Antibody changes at a helical site on an Actinomycetes glyoxalase

A glutamate projected from one helix of the site, next to a second helical stretch bearing histidines, alanines and a glutamine. The target was a glyoxalase from Actinomycetes, and the binder an antibody Fv. All structures and binding effects here were computed, not measured, and could be mistaken.

Target: MSDNVTMGTASVVPELVYPDVGKAVDWLCEAFGFTQMWRVGNHRARIRYGNGIVAVCDADEQYGRRAPDRSAATQCHGVMLNVEDADAHHAHARQVGATILSEPADYAYGARQYTAEDLAGHRWTIYQTLTDPPPESWGGTSKNP

Starting binder: VH: QVQLVQSGAEVKKPGSSVKVSCKASGGNLDFLRISWVRQAPGQGLEWMGSISLKLGITNYAQKFQGRVTITADESTSTAYMELSSLRSEDTAVYYCARDYDLYFDHWGQGTLVTVSS VL: DIQMTQSPSSVSASVGDRVTITCRASQGVSKVLNWYQQKPGKAPKLLIYAASKLYSGVPSRFSGSGSGTDFTLTISSLQPEDFATYYCQQAYLLFTFGQGTKVEIK

Modelled complex:
């Protein structure tokens, strides 16, 4: 077996836990536009969007690894996904059952974005790059030259 | 290229129901989504609802909520639309269409449903 | 539901004429708007998607423009095969068609 692209080339790969890996992969591919790289049973998968990779993994109750608790008031993580058209992506994701947390809007840092929960309650910020203003123009600080 | 072939014309009595099928073939059928659109004689296009064949997720226009049921069989790439409690104003041509990327790029030939007492 | 209103309801035109059809949404739909052509007894055909993108195989005399609530379909030089009914469709929140615009021979 060639292993030249099995794990991909991304240095950081978020590992998201789902109760059903197969359903999660199918949903993320249809709803958010991911492509399946590979899948091992119902236990593990890798999905790709452009140069980005996400790991999809099964739950392990014995070690406290679970899908998000949708009843929880707080969230400990989010995943950002850069897309070509935030409005079209939002319209499509809504059609296939994403829970929309905030509607598409423009932000001073040069993005148009919306937020959603996936089928298991993971939170995603989906954004389209519109411009690239310097951080000082929106209250940030650039690295020292 | 994707083709959509629908079941044949039907004549129905008021109060009955009708089930129209739409079979997709050819082209890339991964993550197939089907919408149903009707057109009464001399009238415009009216979207009724949709289904993702892989996920089984449906959406319905509010006007048809409660009367229309859309189902699918992914293994045969076939979607079904059932409209119940038929009235004479439901006489129309019923189309299925593939929703590729928020646009309907392929349409079935249409199915005439006539509701008459 | 998002309501879509087309204008005019019909237009009489001659071959070679420039024809403009407008479509207004009751709320913003960004550029998530499509245009279809339908001839009597036939299924609709996609012309324009994403407000301005020409679908494969559609002649370049068709063009679309607009964003938000106001959209336009233009036929730069009407041909005999263009006499048909035209529909806009928003796809931002599910789907809604406009009521149609019939382009007739004058």
């Amino acid at each position: 077996m060639s292993d030249n692209v099995t794990m991909g080339t991304a240095s950081v790969v978020p590992e998201l836990v789902y109760p059903d890996v197969g359903k999660a992969v199918d949903w993320l591919c249809e709803a958010f536009g991911f492509t399946q790289m590979w899948r091992v049973g119902n236990h593990r998968a890798r999905i790709r969007y452009g140069n980005g990779i996400v790991a999809v993994c099964d739950a392990d109750e014995q070690y406290g690894r679970r899908a998000p608790d949708r009843s929880a008031a707080t969230q400990c993580h989010g995943v950002m996904l850069n897309v070509e058209d935030a409005d079209a992506h939002h319209a499509h994701a809504r059609q296939v059952g994403a829970t929309i947390l905030s509607e598409p809007a423009d932000y001073a840092y040069g993005a148009r974005q919306y937020t959603a929960e996936d089928l298991a309650g993971h939170r995603w910020t989906i954004y389209q790059t519109l411009t690239d203003p310097p951080p000082e123009s929106w209250g940030g600080t650039s690295k020292n030259p | 290229q994707v083709q959509l072939v629908q079941s044949g014309a039907e004549v129905k009595k008021p109060g009955s129901s009708v089930k129209v099928s739409c079979k997709a073939s050819g082209g890339n059928l991964d993550f197939l989504r089907i919408s149903w659109v009707r057109q009464a004689p001399g009238q415009g296009l009216e979207w009724m609802g949709s289904i993702s064949l892989k996920l089984g997720i449906t959406n319905y226009a509010q006007k048809f909520q409660g009367r229309v049921t859309i189902t699918a069989d992914e293994s045969t790439s076939t979607a079904y639309m059932e409209l119940s409690s038929l009235r004479s104003e439901d006489t129309a041509v019923y189309y299925c269409a593939r929703d590729y990327d928020l646009y309907f790029d392929h349409w079935g030939q249409g199915t005439l449903v006539t509701v008459s007492s | 539901d998002i309501q879509m209103t087309q204008s005019p309801s019909s237009v009489s035109a001659s071959v070679g004429d420039r024809v403009t059809i407008t479509c207004r949404a009751s709320q913003g739909v960004s550029k998530v708007l499509n245009w279809y052509q339908q001839k009597p007894g036939k299924a609709p055909k996609l012309l324009i998607y994403a407000a301005s993108k020409l679908y494969s195989g559609v002649p370049s005399r068709f063009s679309g423009s607009g964003s938000g609530t106001d959209f336009t379909l233009t036929i730069s030089s009407l041909q005999p095969e263009d006499f048909a009914t035209y529909y806009c469709q928003q796809a931002y929140l599910l789907f809604t068609f406009g009521q149609g615009t019939k382009v007739e021979i004058k």

Numbering runs sequentially along each chain. Binder residues are marked heavy or light; unmarked residues are the target's. Each mutant was built on and compared with the incumbent, the best design up to that point.

Following heavy D101K, heavy Y103K and light L93Y, the target was predicted to be bound better than by the starting design. Neither heavy position held a steady contact before or after, and light Y93 lay against R94 as the leucine had. Nearby, light Y92 gained a backbone hydrogen bond to R94, heavy R33 bonded to Q95, and light L94 met Q95. No single change could be credited, and all three were carried forward.

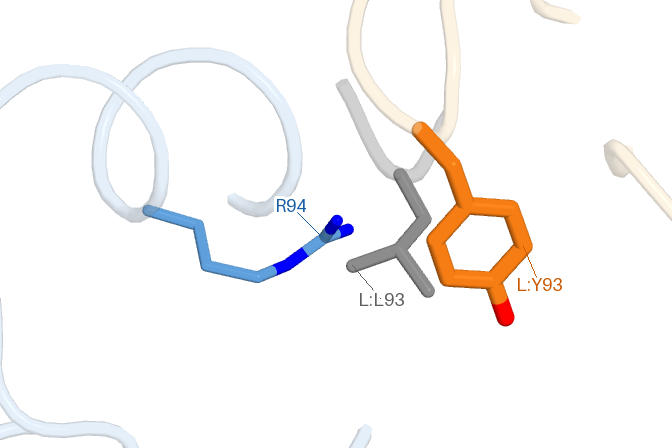
Light L93Y beside R94, with the old side chain gray, the new one orange and target residues blue. Throughout, dashed lines are the polar contacts of just the one model drawn; the text follows the consensus of the predictions, so the two can differ.

With heavy F31Y, R33I and T57 replacing I57 (I57T), plus light L33F, modelled engagement with the target intensified. Heavy Y31 kept the ring's contact with D26, C29 and E30 and added a hydrogen bond to D26. Heavy T57 bonded to the V96 backbone. Heavy I33 still touched E30 but gave up the arginine's salt bridge and its contacts with H92 and Q95, while heavy D99 now bonded to Q95. Light F33 made no steady contact. The new hydroxyls plausibly helped, and this mutant became the incumbent.

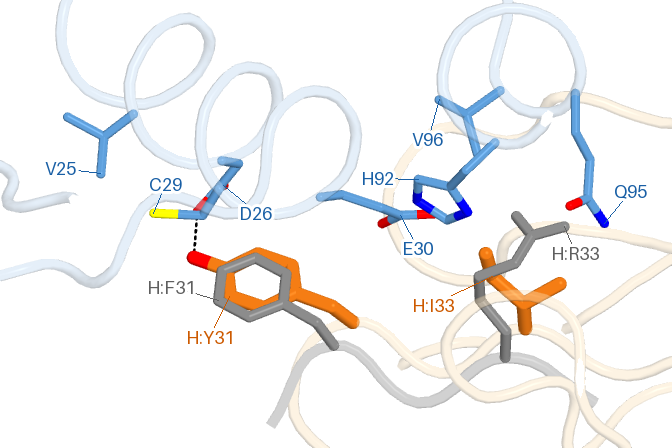
Heavy F31Y and R33I near D26, C29, E30, H92 and Q95.

Heavy I33W and S52G with light V32L and F95M seemed to hurt predicted binding. The tryptophan bonded to E30 and reached Q95 and V96, and light L32 kept the valine's contacts. However, glycine removed heavy S52's hydrogen bond to E30, methionine only grazed Q95, and heavy T57 lost its bond. These losses apparently outweighed the larger ring's gains.

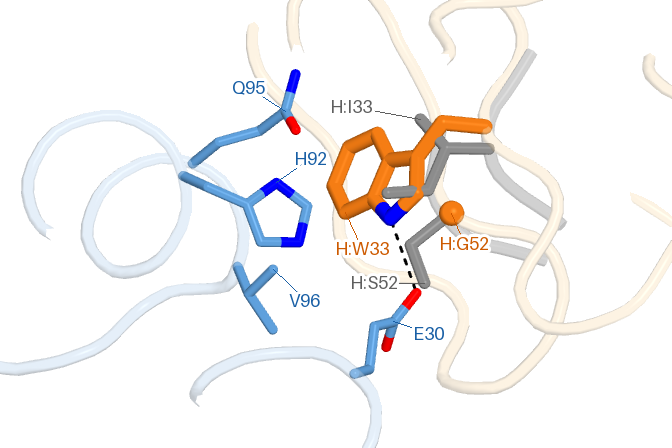
Heavy I33W and S52G near E30, Q95 and V96.

The computed outcome of heavy K54Y, heavy L102Y and light F95Q was a large loss of binding. The changes removed a salt bridge to D26, a leucine resting on A88, A91 and H92, and a ring against Q95. The mutant could not be placed reliably, so its contacts offered no explanation.

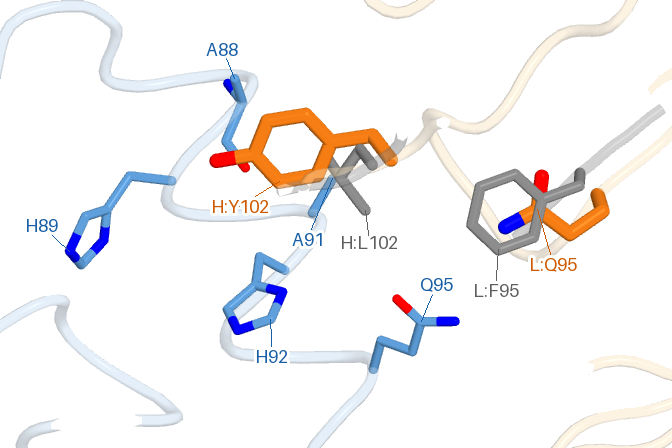
Heavy L102Y and light F95Q near A88, A91, H92 and Q95.

When given heavy Y31G, S50W and L102K and light F95I, the binder was expected to bind much less strongly. Heavy W50 reached Q95 and V96, and heavy K102 bonded to Q95 but left A91. Glycine abandoned D26 and C29, light I95 had no steady partner, and heavy T57 and D99 lost their bonds. Stripping two rings from the interface was probably costly.

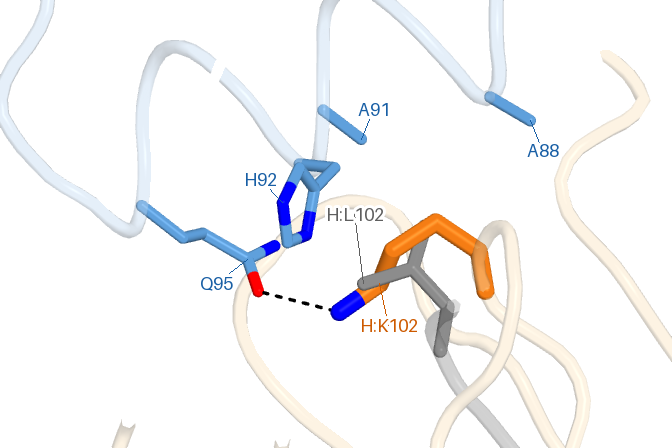
Heavy L102K near A88, A91, H92 and Q95.

After heavy Y31W, heavy T57A and light Y92S, predicted binding was weaker than the incumbent's. Tryptophan covered the same residues as heavy Y31 without bonding to D26, and alanine touched V96 without bonding to its backbone. Light Y92 had lain across D87 and A91 and bonded to H90 and R94, whereas serine only brushed H90 and A91. Each change thus cost polar contact.

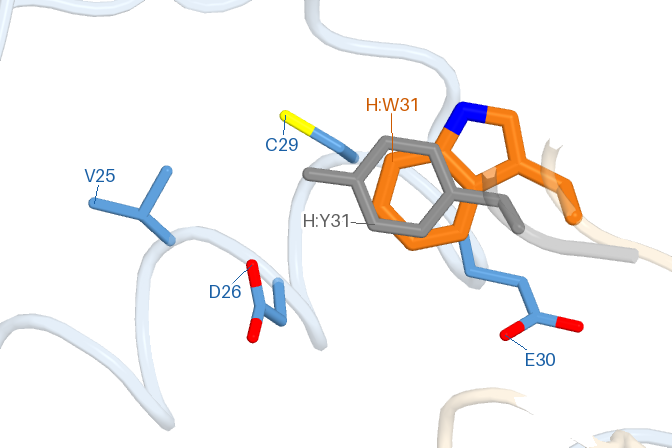
Heavy Y31W beside D26, C29 and E30.

With heavy Y31S, D99N and L102R and light Y93L, modelled engagement faded sharply. Arginine kept the leucine's partners and bonded to H92 and Q95. Yet heavy S31 lost D26, heavy N99 lost the Q95 bond, light L93 scarcely reached R94, and heavy T57 left V96. Serine's hydroxyl evidently could not replace one carried on a long ring.

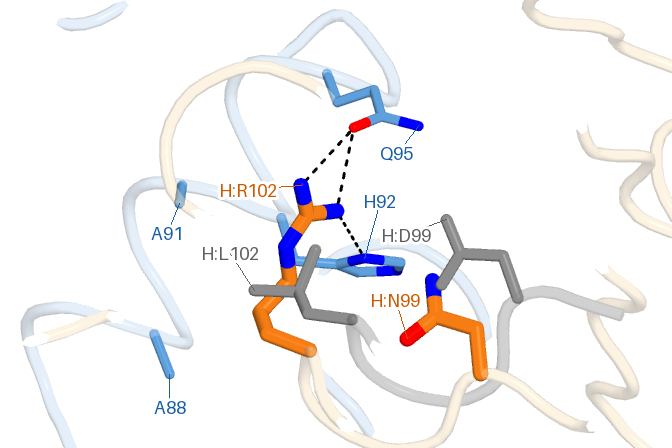
Heavy L102R and D99N near A88, A91, H92 and Q95.

Heavy I33L and L102W with light S30L and Y92Q appeared to hurt predicted binding badly. Heavy L33 moved from E30 to H92, and heavy W102 retained only A88, suggesting a poor fit against the helix. Light L30 reached P104 but lost serine's bond to D87. Light Q92 bonded to H90 and the D87 backbone but lacked the ring's contact with A91.

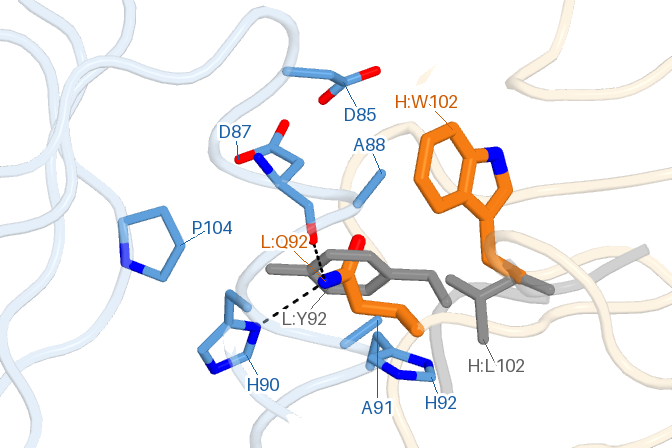
Light Y92Q and heavy L102W near D87, A88, H90, A91 and H92.

The predicted result of heavy I33S, K54H and T57M was a large drop in binding. Serine hardly reached E30, and histidine replaced the D26 salt bridge with a hydrogen bond. Methionine extended to G97 but, lacking a hydroxyl, lost the V96 backbone bond. Heavy L102 also slipped off A91.

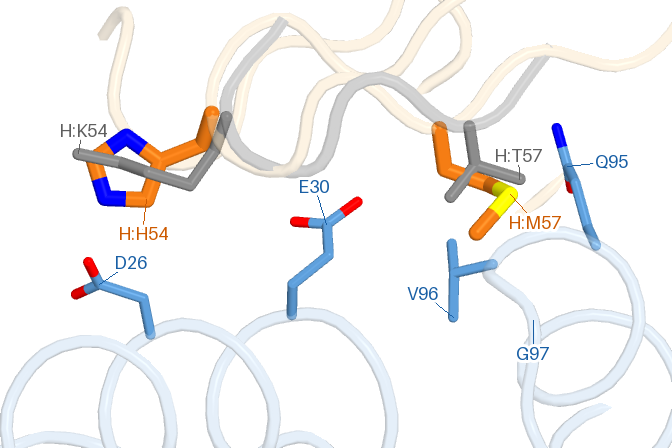
Heavy T57M and K54H near D26, V96 and G97.

Changed by heavy Y31K, I33H, L55Y and L102E, the binder was expected to hold the target far less strongly. Heavy H33 bonded to E30, heavy Y55 to the backbone at D26 and W27, and heavy E102 to H92. However, heavy K31 touched only E30, heavy E102 left A88, and heavy S52 lost its bond. New hydrogen bonds seemingly could not repay the lost packing.

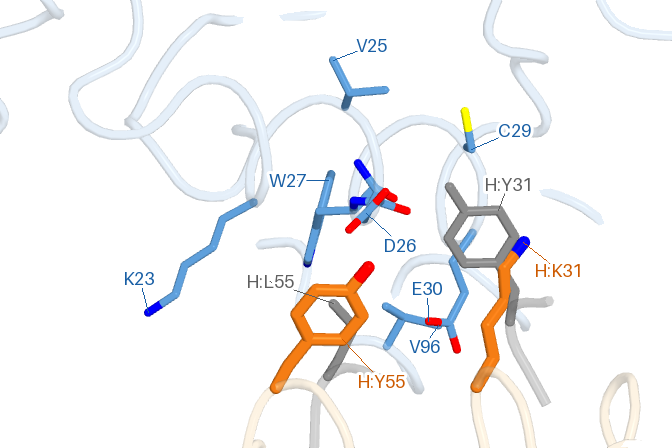
Heavy L55Y and Y31K near D26, W27, C29 and E30.

Following heavy K54L, heavy T57I and light Y93N, the target was predicted to be bound worse than by the incumbent. The heavy replacements still touched D26 and V96 but could form neither the salt bridge nor the backbone bond. Asparagine only skimmed R94, and neighbouring light Y92 lost H90 and A91.

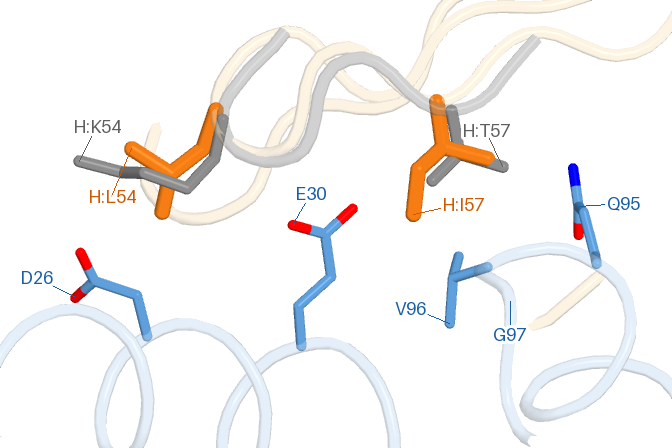
Heavy T57I and K54L near D26 and V96.

With heavy Y31K, L55Y and L102F, computed engagement fell steeply. The mutant gave up the tyrosine at D26 and the leucines against W27 and the A88–H92 stretch. No dependable binding arrangement emerged, leaving the cause unresolved.

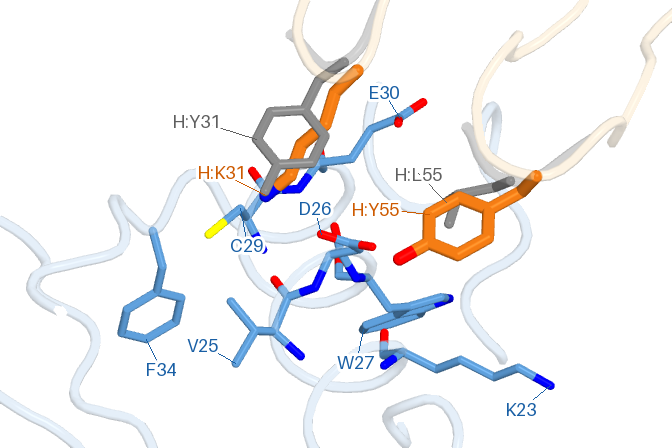
Heavy L55Y and Y31K, laid onto the incumbent's pose, near D26, W27, C29 and E30.

Heavy Y31F and T57I with light F33L and F95Y seemed to hurt modelled binding. The heavy reversions kept their packing but lost the bonds to D26 and V96, again suggesting that those hydroxyls mattered. Light position 33 still had no steady contact. Light Y95 added a bond to Q95, but light Y92 lost H90, A91 and R94.

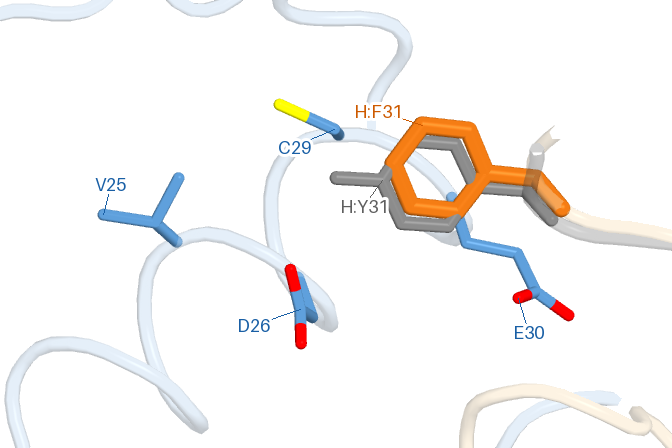
Heavy Y31F beside D26, C29 and E30.

The outcome of heavy Y31Q and D99L with light S30K and V32K was a large predicted loss. The replaced residues had bonded to D26, Q95 and D87 and covered A88. Lysines near acidic D87 might have seemed suitable, but the modelled placement was too uncertain to interpret.

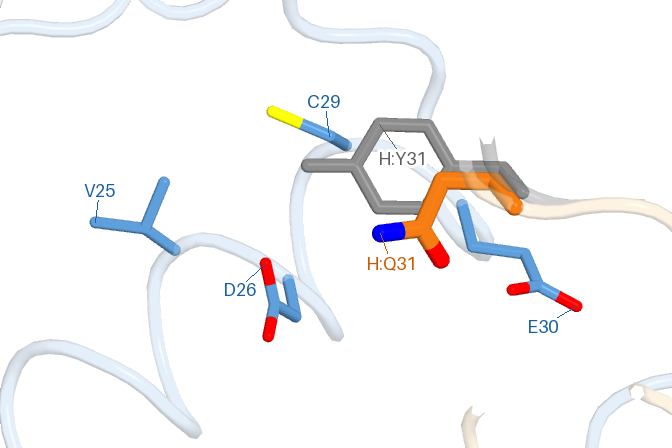
Heavy Y31Q, laid onto the incumbent's pose, near D26, C29 and E30.

Given heavy S52A and L55W and light S30V and Y92H, the binder was expected to bind less strongly. Tryptophan spread over K23, D26 and W27 and bonded to E30. Alanine and valine, however, lost the serines' bonds to E30 and D87, and light H92 made only glancing contact with D87 and A91.

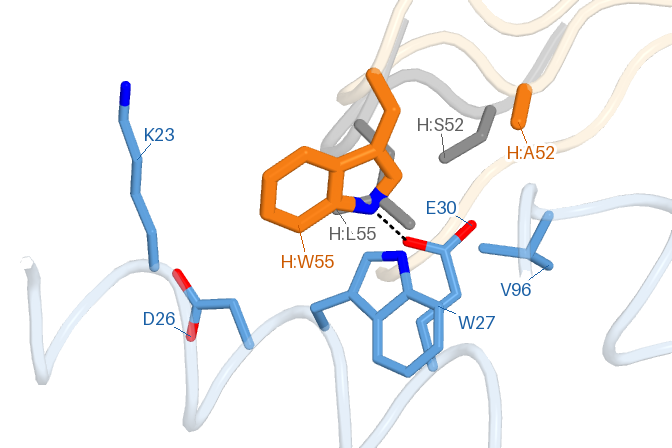
Heavy L55W and S52A near K23, D26, W27 and E30.

The second mutant remained the best, with a confidently modelled interface and far better predicted binding than the start. It carried heavy F31Y, R33I, I57T, D101K and Y103K, and light L33F and L93Y.

Final binder: VH: QVQLVQSGAEVKKPGSSVKVSCKASGGNLDYLIISWVRQAPGQGLEWMGSISLKLGTTNYAQKFQGRVTITADESTSTAYMELSSLRSEDTAVYYCARDYKLKFDHWGQGTLVTVSS VL: DIQMTQSPSSVSASVGDRVTITCRASQGVSKVFNWYQQKPGKAPKLLIYAASKLYSGVPSRFSGSGSGTDFTLTISSLQPEDFATYYCQQAYYLFTFGQGTKVEIK

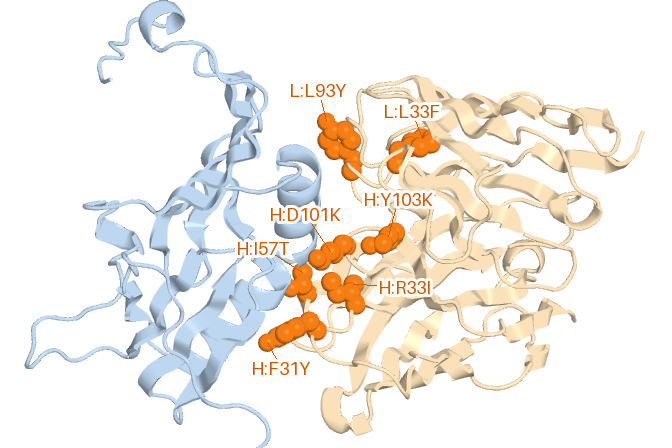
The final complex, with the target pale blue, the binder pale orange and side chains differing from the start as orange spheres.

Because changes came in groups, each position's preference remained an inference. Along the D26–E30 helix, the predictions favored tyrosine at heavy 31 for both packing and hydrogen bonding, lysine at heavy 54 against D26, serine at heavy 52 for E30, and aliphatic residues at heavy 33 and 55. Along D87–V96, they favored leucine at heavy 102, rings at light 92, 93 and 95, valine at light 32, and small polar partners: light S30 for D87, heavy T57 for V96, and heavy N59 and D99 for Q95. Light K53 paired with E84.

The predictions argued against removing those hydroxyls, shrinking the rings, or putting charged or aromatic residues at heavy 102. Added bulk or new hydrogen bonds did not compensate when established contacts were lost.